User: How does a nanobody grip a patch crowded with carboxylates, which are costly to strip of water? The target is a bacterial HTH arsR-type domain-containing protein.

Target: MSDNKPTMNCDECPHDNCNRKVAKTEVSDDVLYDLAEVFKVFGDSTRIRIISALMDGEMCVYHLSEKLNMGQSAISHQLRILRSAGLVRPRKEGKESYYSLDDEHVEEIFGAGLAHVLHKGGMLDV

Starting nanobody: QVQLVESGGGLVQPGRSLRLSCAASGYTIKNYRVAWYRQAPGKQRELVASIAAFGLTNYADSVKGRFTISRDNGKNTVYLQMNSLKPEDTAVYYCNVPVPDYWGQGTQVTVSS

Reply: It needs polar partners for the acids it buries, and a shape that fits between them. Here CDR1 lies along the target's Asp56, Gly57 and Glu58, CDR2 meets the region around Glu107, and CDR3 touches Asp56. Numbering runs sequentially along each chain, without an antibody scheme. All structures and binding changes here are computed predictions, not measurements.

User: The nanobody's Ala52, in CDR2, rests against the target's Glu107. Does swapping alanine 52 to glycine make predicted binding worse or better?

Reply: Much worse, most likely. No reliable pose emerges. Glycine removes the methyl group and may loosen the loop.

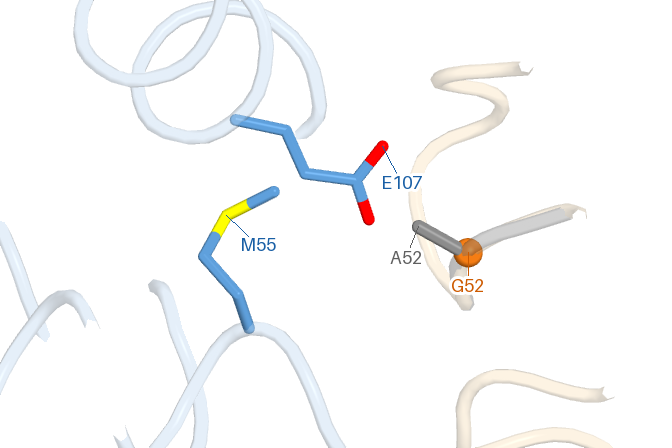
Alanine 52 to glycine, overlaid on the earlier pose near Met55 and Glu107, with the old side chain gray, the new orange and target residues blue. The close-ups each come from a single predicted structure, whose polar contacts are dashed; the discussion ignores those that don't recur across predictions.

User: Pro100, in CDR3, has no steady target contact. Is weaker binding predicted for proline 100 to glutamine?

Reply: No, better binding is predicted, making this the best design so far. Glutamine finds no steady partner either, so contacts don't explain the gain.

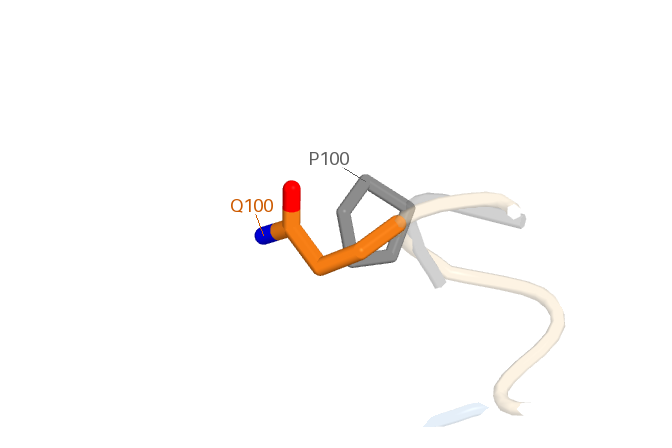
Proline 100 to glutamine, with no target residue close enough to draw.

User: Val99, in CDR3, packs against the target's Asp56 and Met59. True or false: valine 99 to serine would outperform the best design so far.

Reply: False, it is predicted to underperform badly, with no dependable pose. A hydroxyl may be poorly accommodated in this partly nonpolar spot.

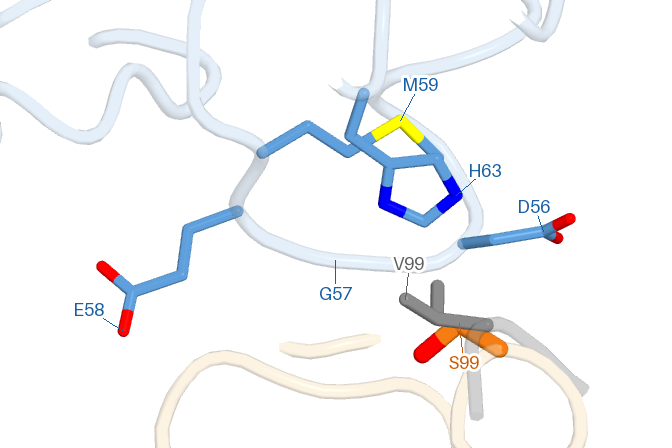
Valine 99 to serine, near Asp56, Met59 and His63.

User: Leu56, in CDR2, leans on the target's Glu107 and hydrogen-bonds to it through the backbone. Is leucine 56 to arginine worse or better?

Reply: Far worse, most likely, with no convincing placement. Opposite charge alone is apparently insufficient, and the longer side chain may not fit.

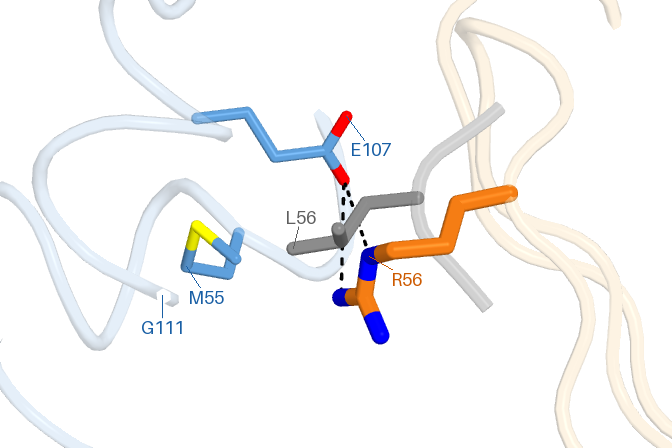
Leucine 56 to arginine, near Met55, Glu107 and Gly111.

User: Arg33, in CDR1, meets the target's Asp56 through packing, a salt bridge and a backbone hydrogen bond. Is arginine 33 to proline expected to weaken binding?

Reply: Yes, much weaker binding is predicted, and the pose becomes uncertain. Proline lacks both the charge and the backbone NH, and either loss could matter.

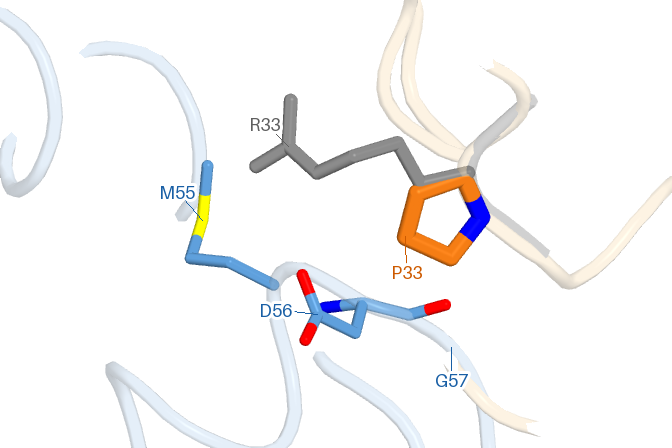
Arginine 33 to proline, overlaid on the earlier pose beside Met55, Asp56 and Gly57.

User: Ala52 now only grazes the target's Met55 and Glu107, while Gln100 has no steady partner. True or false: alanine 52 to serine plus glutamine 100 to tyrosine would improve predicted binding.

Reply: True, by prediction, and both swaps carry forward. Ser52 hydrogen-bonds to Glu107, and Tyr100 packs against the target's His63. The nanobody's Ala53, Phe54 and Leu56 lose their backbone bonds to Glu107, but Arg33 gains a salt bridge to it. Phe54 also reaches the target's Leu101, and Leu56 its Glu108. Neither swap can take the credit alone.

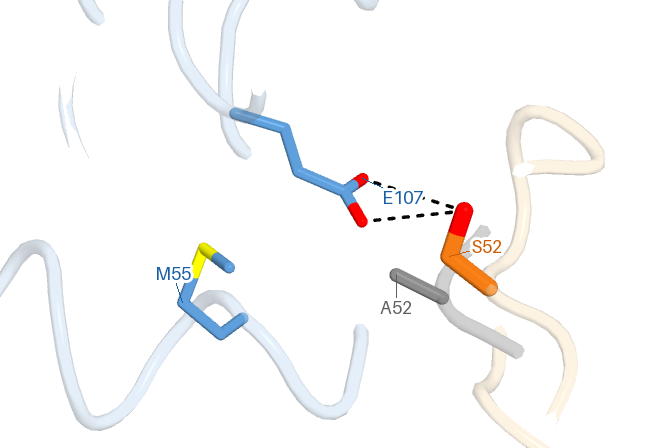
Alanine 52 to serine, near Met55 and Glu107.

User: Arg33 now bridges the target's Asp56 and Glu107 and hydrogen-bonds to its Met55 backbone. Does arginine 33 to alanine help or hurt?

Reply: It most likely hurts greatly, leaving no trustworthy pose. Alanine keeps the backbone NH, so the arginine side chain itself seems important.

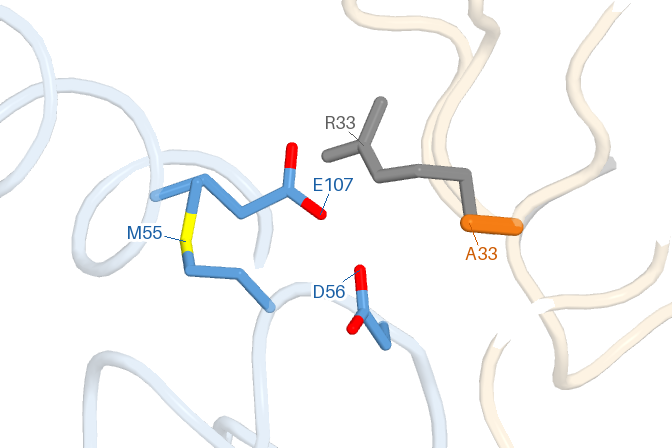
Arginine 33 to alanine, near Met55, Asp56 and Glu107.

User: Tyr32, in CDR1, lies against the target's Gly57 and Glu58, hydrogen-bonding to the latter. Is weaker binding expected from tyrosine 32 to phenylalanine?

Reply: Yes, far weaker binding is expected, without a settled pose. Only the hydroxyl is removed, which suggests that its hydrogen bonding matters.

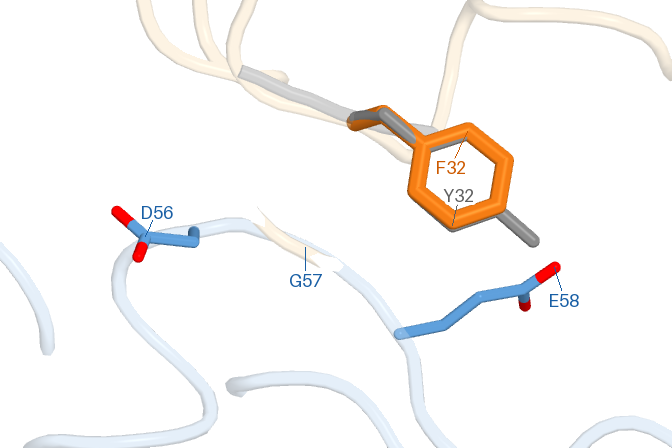
Tyrosine 32 to phenylalanine, beside Asp56, Gly57 and Glu58.

User: Leu56 now packs against the target's Glu107 and Glu108. True or false: leucine 56 to tyrosine would beat the best design so far.

Reply: False, it is predicted to fall far short, with no reliable docking. The ring may be too bulky against this helix.

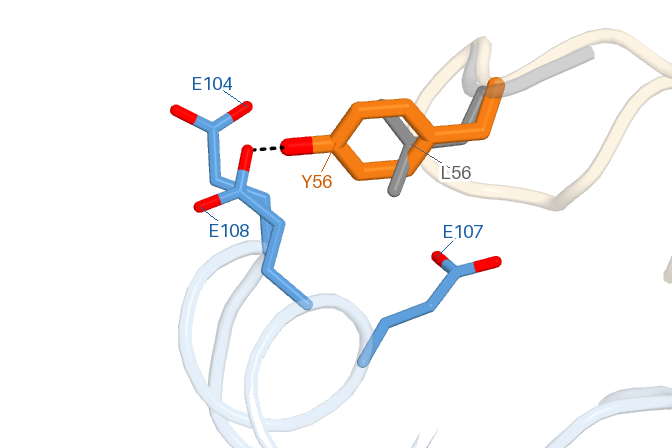
Leucine 56 to tyrosine, near Glu104, Glu107 and Glu108.

User: With Arg33 holding the target's Met55, Asp56 and Glu107, is arginine 33 to isoleucine worse or better?

Reply: Much worse, most likely, and the pose is unresolved. Hydrocarbon bulk presumably cannot replace a positive charge between two acids.

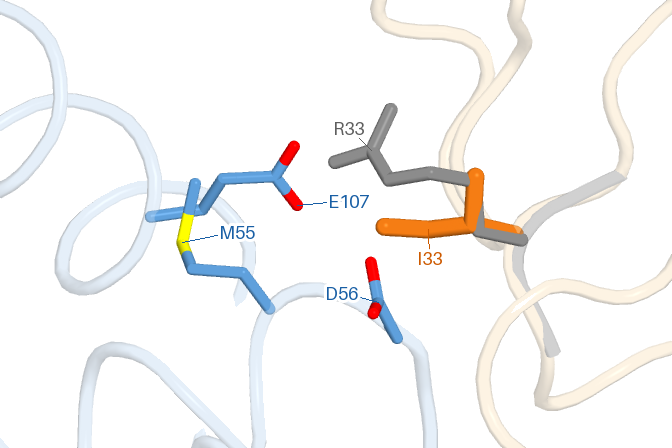
Arginine 33 to isoleucine, overlaid on the earlier pose near Met55, Asp56 and Glu107.

User: Asn31, in CDR1, packs against the target's Glu58 and pairs with its backbone, while Arg33 has those same three partners. Should asparagine 31 to glutamine plus arginine 33 to tyrosine weaken modelled binding?

Reply: Yes, a large loss is anticipated, with no credible pose. Losing arginine could account for it, so the effect of Gln31 remains unknown.

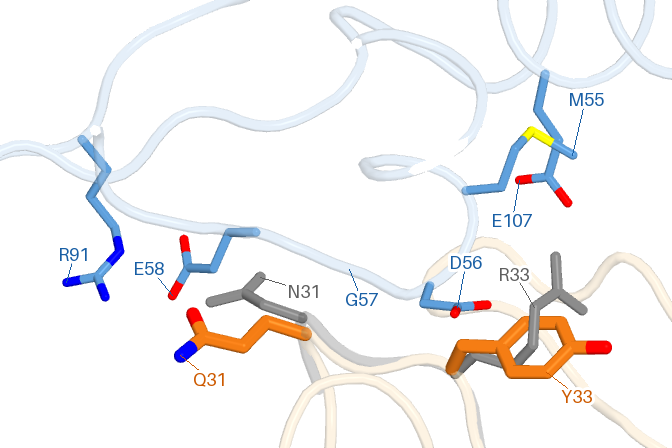
Arginine 33 to tyrosine and asparagine 31 to glutamine, overlaid on the earlier pose near Asp56, Glu58 and Glu107.

User: Tyr100 rests on the target's His63. True or false: tyrosine 100 to leucine is predicted to bind better.

Reply: False, it is predicted to underperform. Leucine makes no steady contact, suggesting that a flat ring suits His63 better.

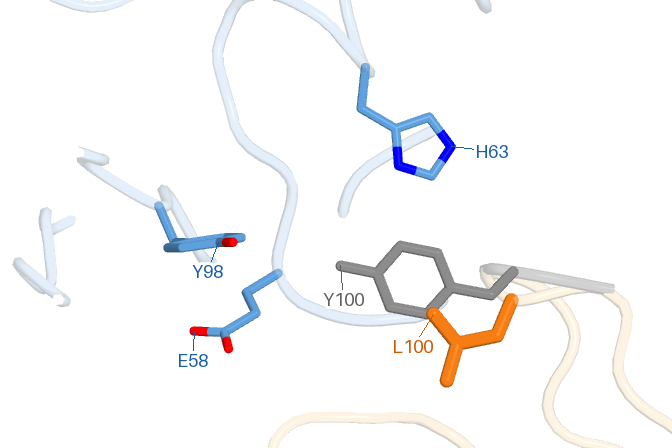
Tyrosine 100 to leucine, near Glu58, His63 and Tyr98.

User: Tyr32 still covers the target's Gly57 and bonds to Glu58. Is tyrosine 32 to proline worse or better?

Reply: Far worse, most likely, with no well-defined pose. Proline removes the aromatic ring and hydroxyl, and may distort CDR1.

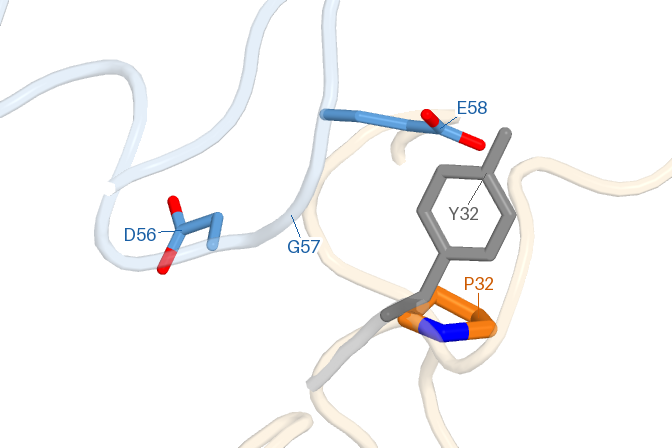
Tyrosine 32 to proline, beside Asp56, Gly57 and Glu58.

User: Val99 now contacts the target's Asp56, Gly57 and Met59. Is weaker binding predicted for valine 99 to alanine?

Reply: No, better binding is expected, and this mutant becomes the best design so far. Ala99 still touches Asp56, and its backbone hydrogen-bonds to the target's His63. Tyr32 gains a bond to the Glu58 backbone, while Arg33 loses its Asp56 salt bridge. A smaller side chain may let CDR3 settle closer. Serine is small too, but it is polar and was modelled in an earlier design.

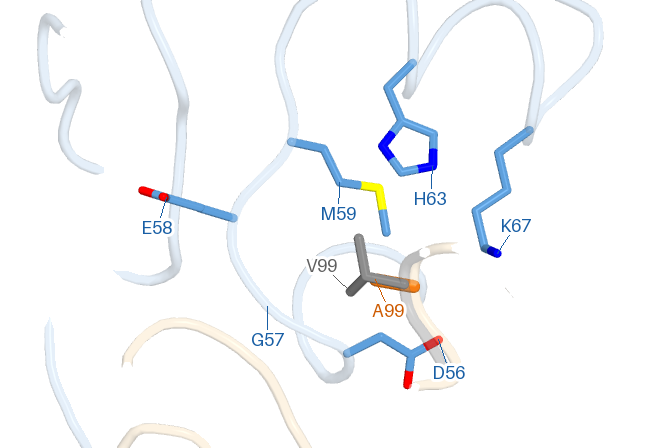
Valine 99 to alanine, near Asp56, Met59 and His63.

User: Tyr32 packs on the target's Gly57 and Glu58, now bonding to the Glu58 backbone. True or false: tyrosine 32 to histidine would do better.

Reply: False, weaker binding is predicted. Histidine keeps the same contacts, so they don't explain the drop, though its smaller ring may fit less snugly.

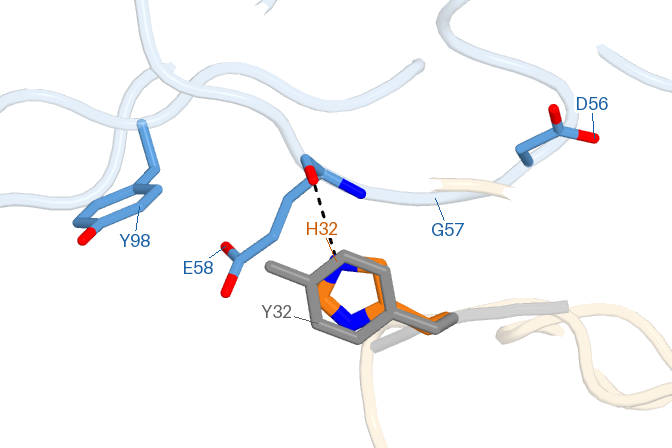
Tyrosine 32 to histidine, near Gly57, Glu58 and Tyr98.

User: Leu56 still lies against the target's Glu107 and Glu108. With Ala99 in place, is leucine 56 to tyrosine worse or better?

Reply: Worse, most likely, though this time a pose holds. Tyrosine keeps both contacts, reaches the target's Glu104 and hydrogen-bonds to Glu108, and Arg33 regains its Asp56 salt bridge. The extra contacts don't account for the loss, and bulk may again be the cost.

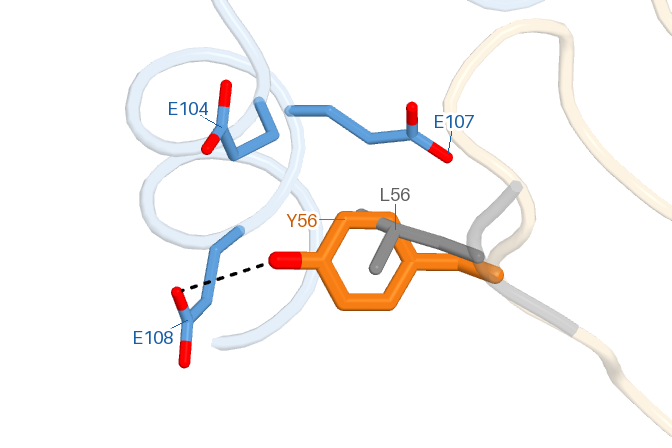
Leucine 56 to tyrosine, near Glu104, Glu107 and Glu108.

User: Asn58, in CDR2, makes no steady target contact. Is asparagine 58 to valine expected to weaken binding?

Reply: No, comparable binding is predicted, probably because valine also stays clear of the target. The design keeps asparagine.

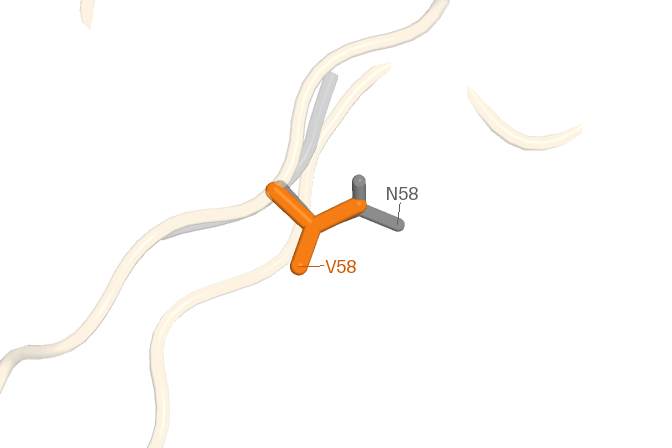
Asparagine 58 to valine, with no target residue close enough to draw.

User: Arg33 still contacts the target's Met55 and Asp56, but its only salt bridge is to Glu107. True or false: arginine 33 to alanine would now improve computed binding.

Reply: False, it is predicted to underperform badly. Alanine retains the packing and backbone pairing with Asp56, but the Met55 and Glu107 links vanish, and Leu56 loses touch with the target's Glu108. Arginine appears to tie the two parts of the site together.

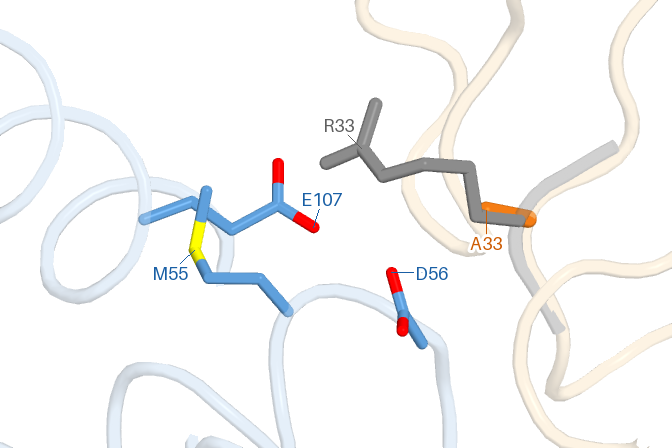
Arginine 33 to alanine, near Met55, Asp56 and Glu107.

User: Tyr100 still packs against the target's His63. Is tyrosine 100 to histidine worse or better?

Reply: Worse, most likely. Histidine also touches His63, and Arg33 recovers its Asp56 salt bridge, so the contacts leave the drop unexplained. Tyrosine's larger ring may simply pack better.

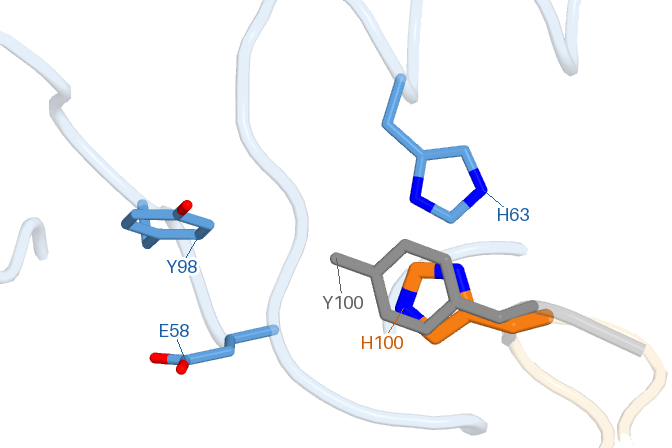
Tyrosine 100 to histidine, near Glu58, His63 and Tyr98.

User: Which design is best overall?

Reply: The one carrying Ser52, Ala99 and Tyr100. It is predicted to bind far better than the start, although its modelled interface is only moderately certain.

Final nanobody: QVQLVESGGGLVQPGRSLRLSCAASGYTIKNYRVAWYRQAPGKQRELVASISAFGLTNYADSVKGRFTISRDNGKNTVYLQMNSLKPEDTAVYYCNVPAYDYWGQGTQVTVSS

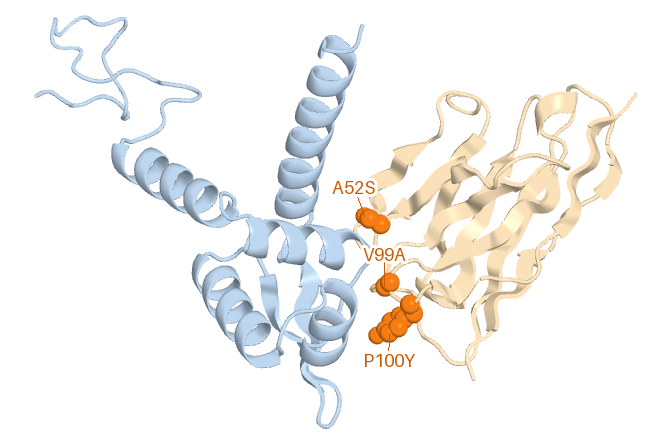
The whole final complex, with the target pale blue, the nanobody pale orange and the changed side chains as orange spheres.

User: What does this target want from a binder?

Reply: The predictions favor a CDR1 whose Asn31 and Arg33 pair backbone to backbone with the target's Glu58 and Asp56. Position 33 needs arginine's reach and charge toward Glu107, and position 32 prefers tyrosine, whose ring and hydroxyl suit Gly57 and Glu58.

In CDR2, the favored design has a small hydrogen bond donor at 52 facing Glu107, although serine was never tested alone. Leucine at 56 lies against Glu107 and Glu108, and Phe54, never varied, packs between Leu101 and Glu107. In CDR3, a small nonpolar residue at 99 and tyrosine at 100 engage Asp56 and His63.

The predictions argue against replacing Arg33 or Tyr32, and against glycine at 52, arginine or tyrosine at 56, serine at 99, and leucine or histidine at 100. On this acidic surface, they favor a well-placed charge and a close fit over simply adding charge or contacts.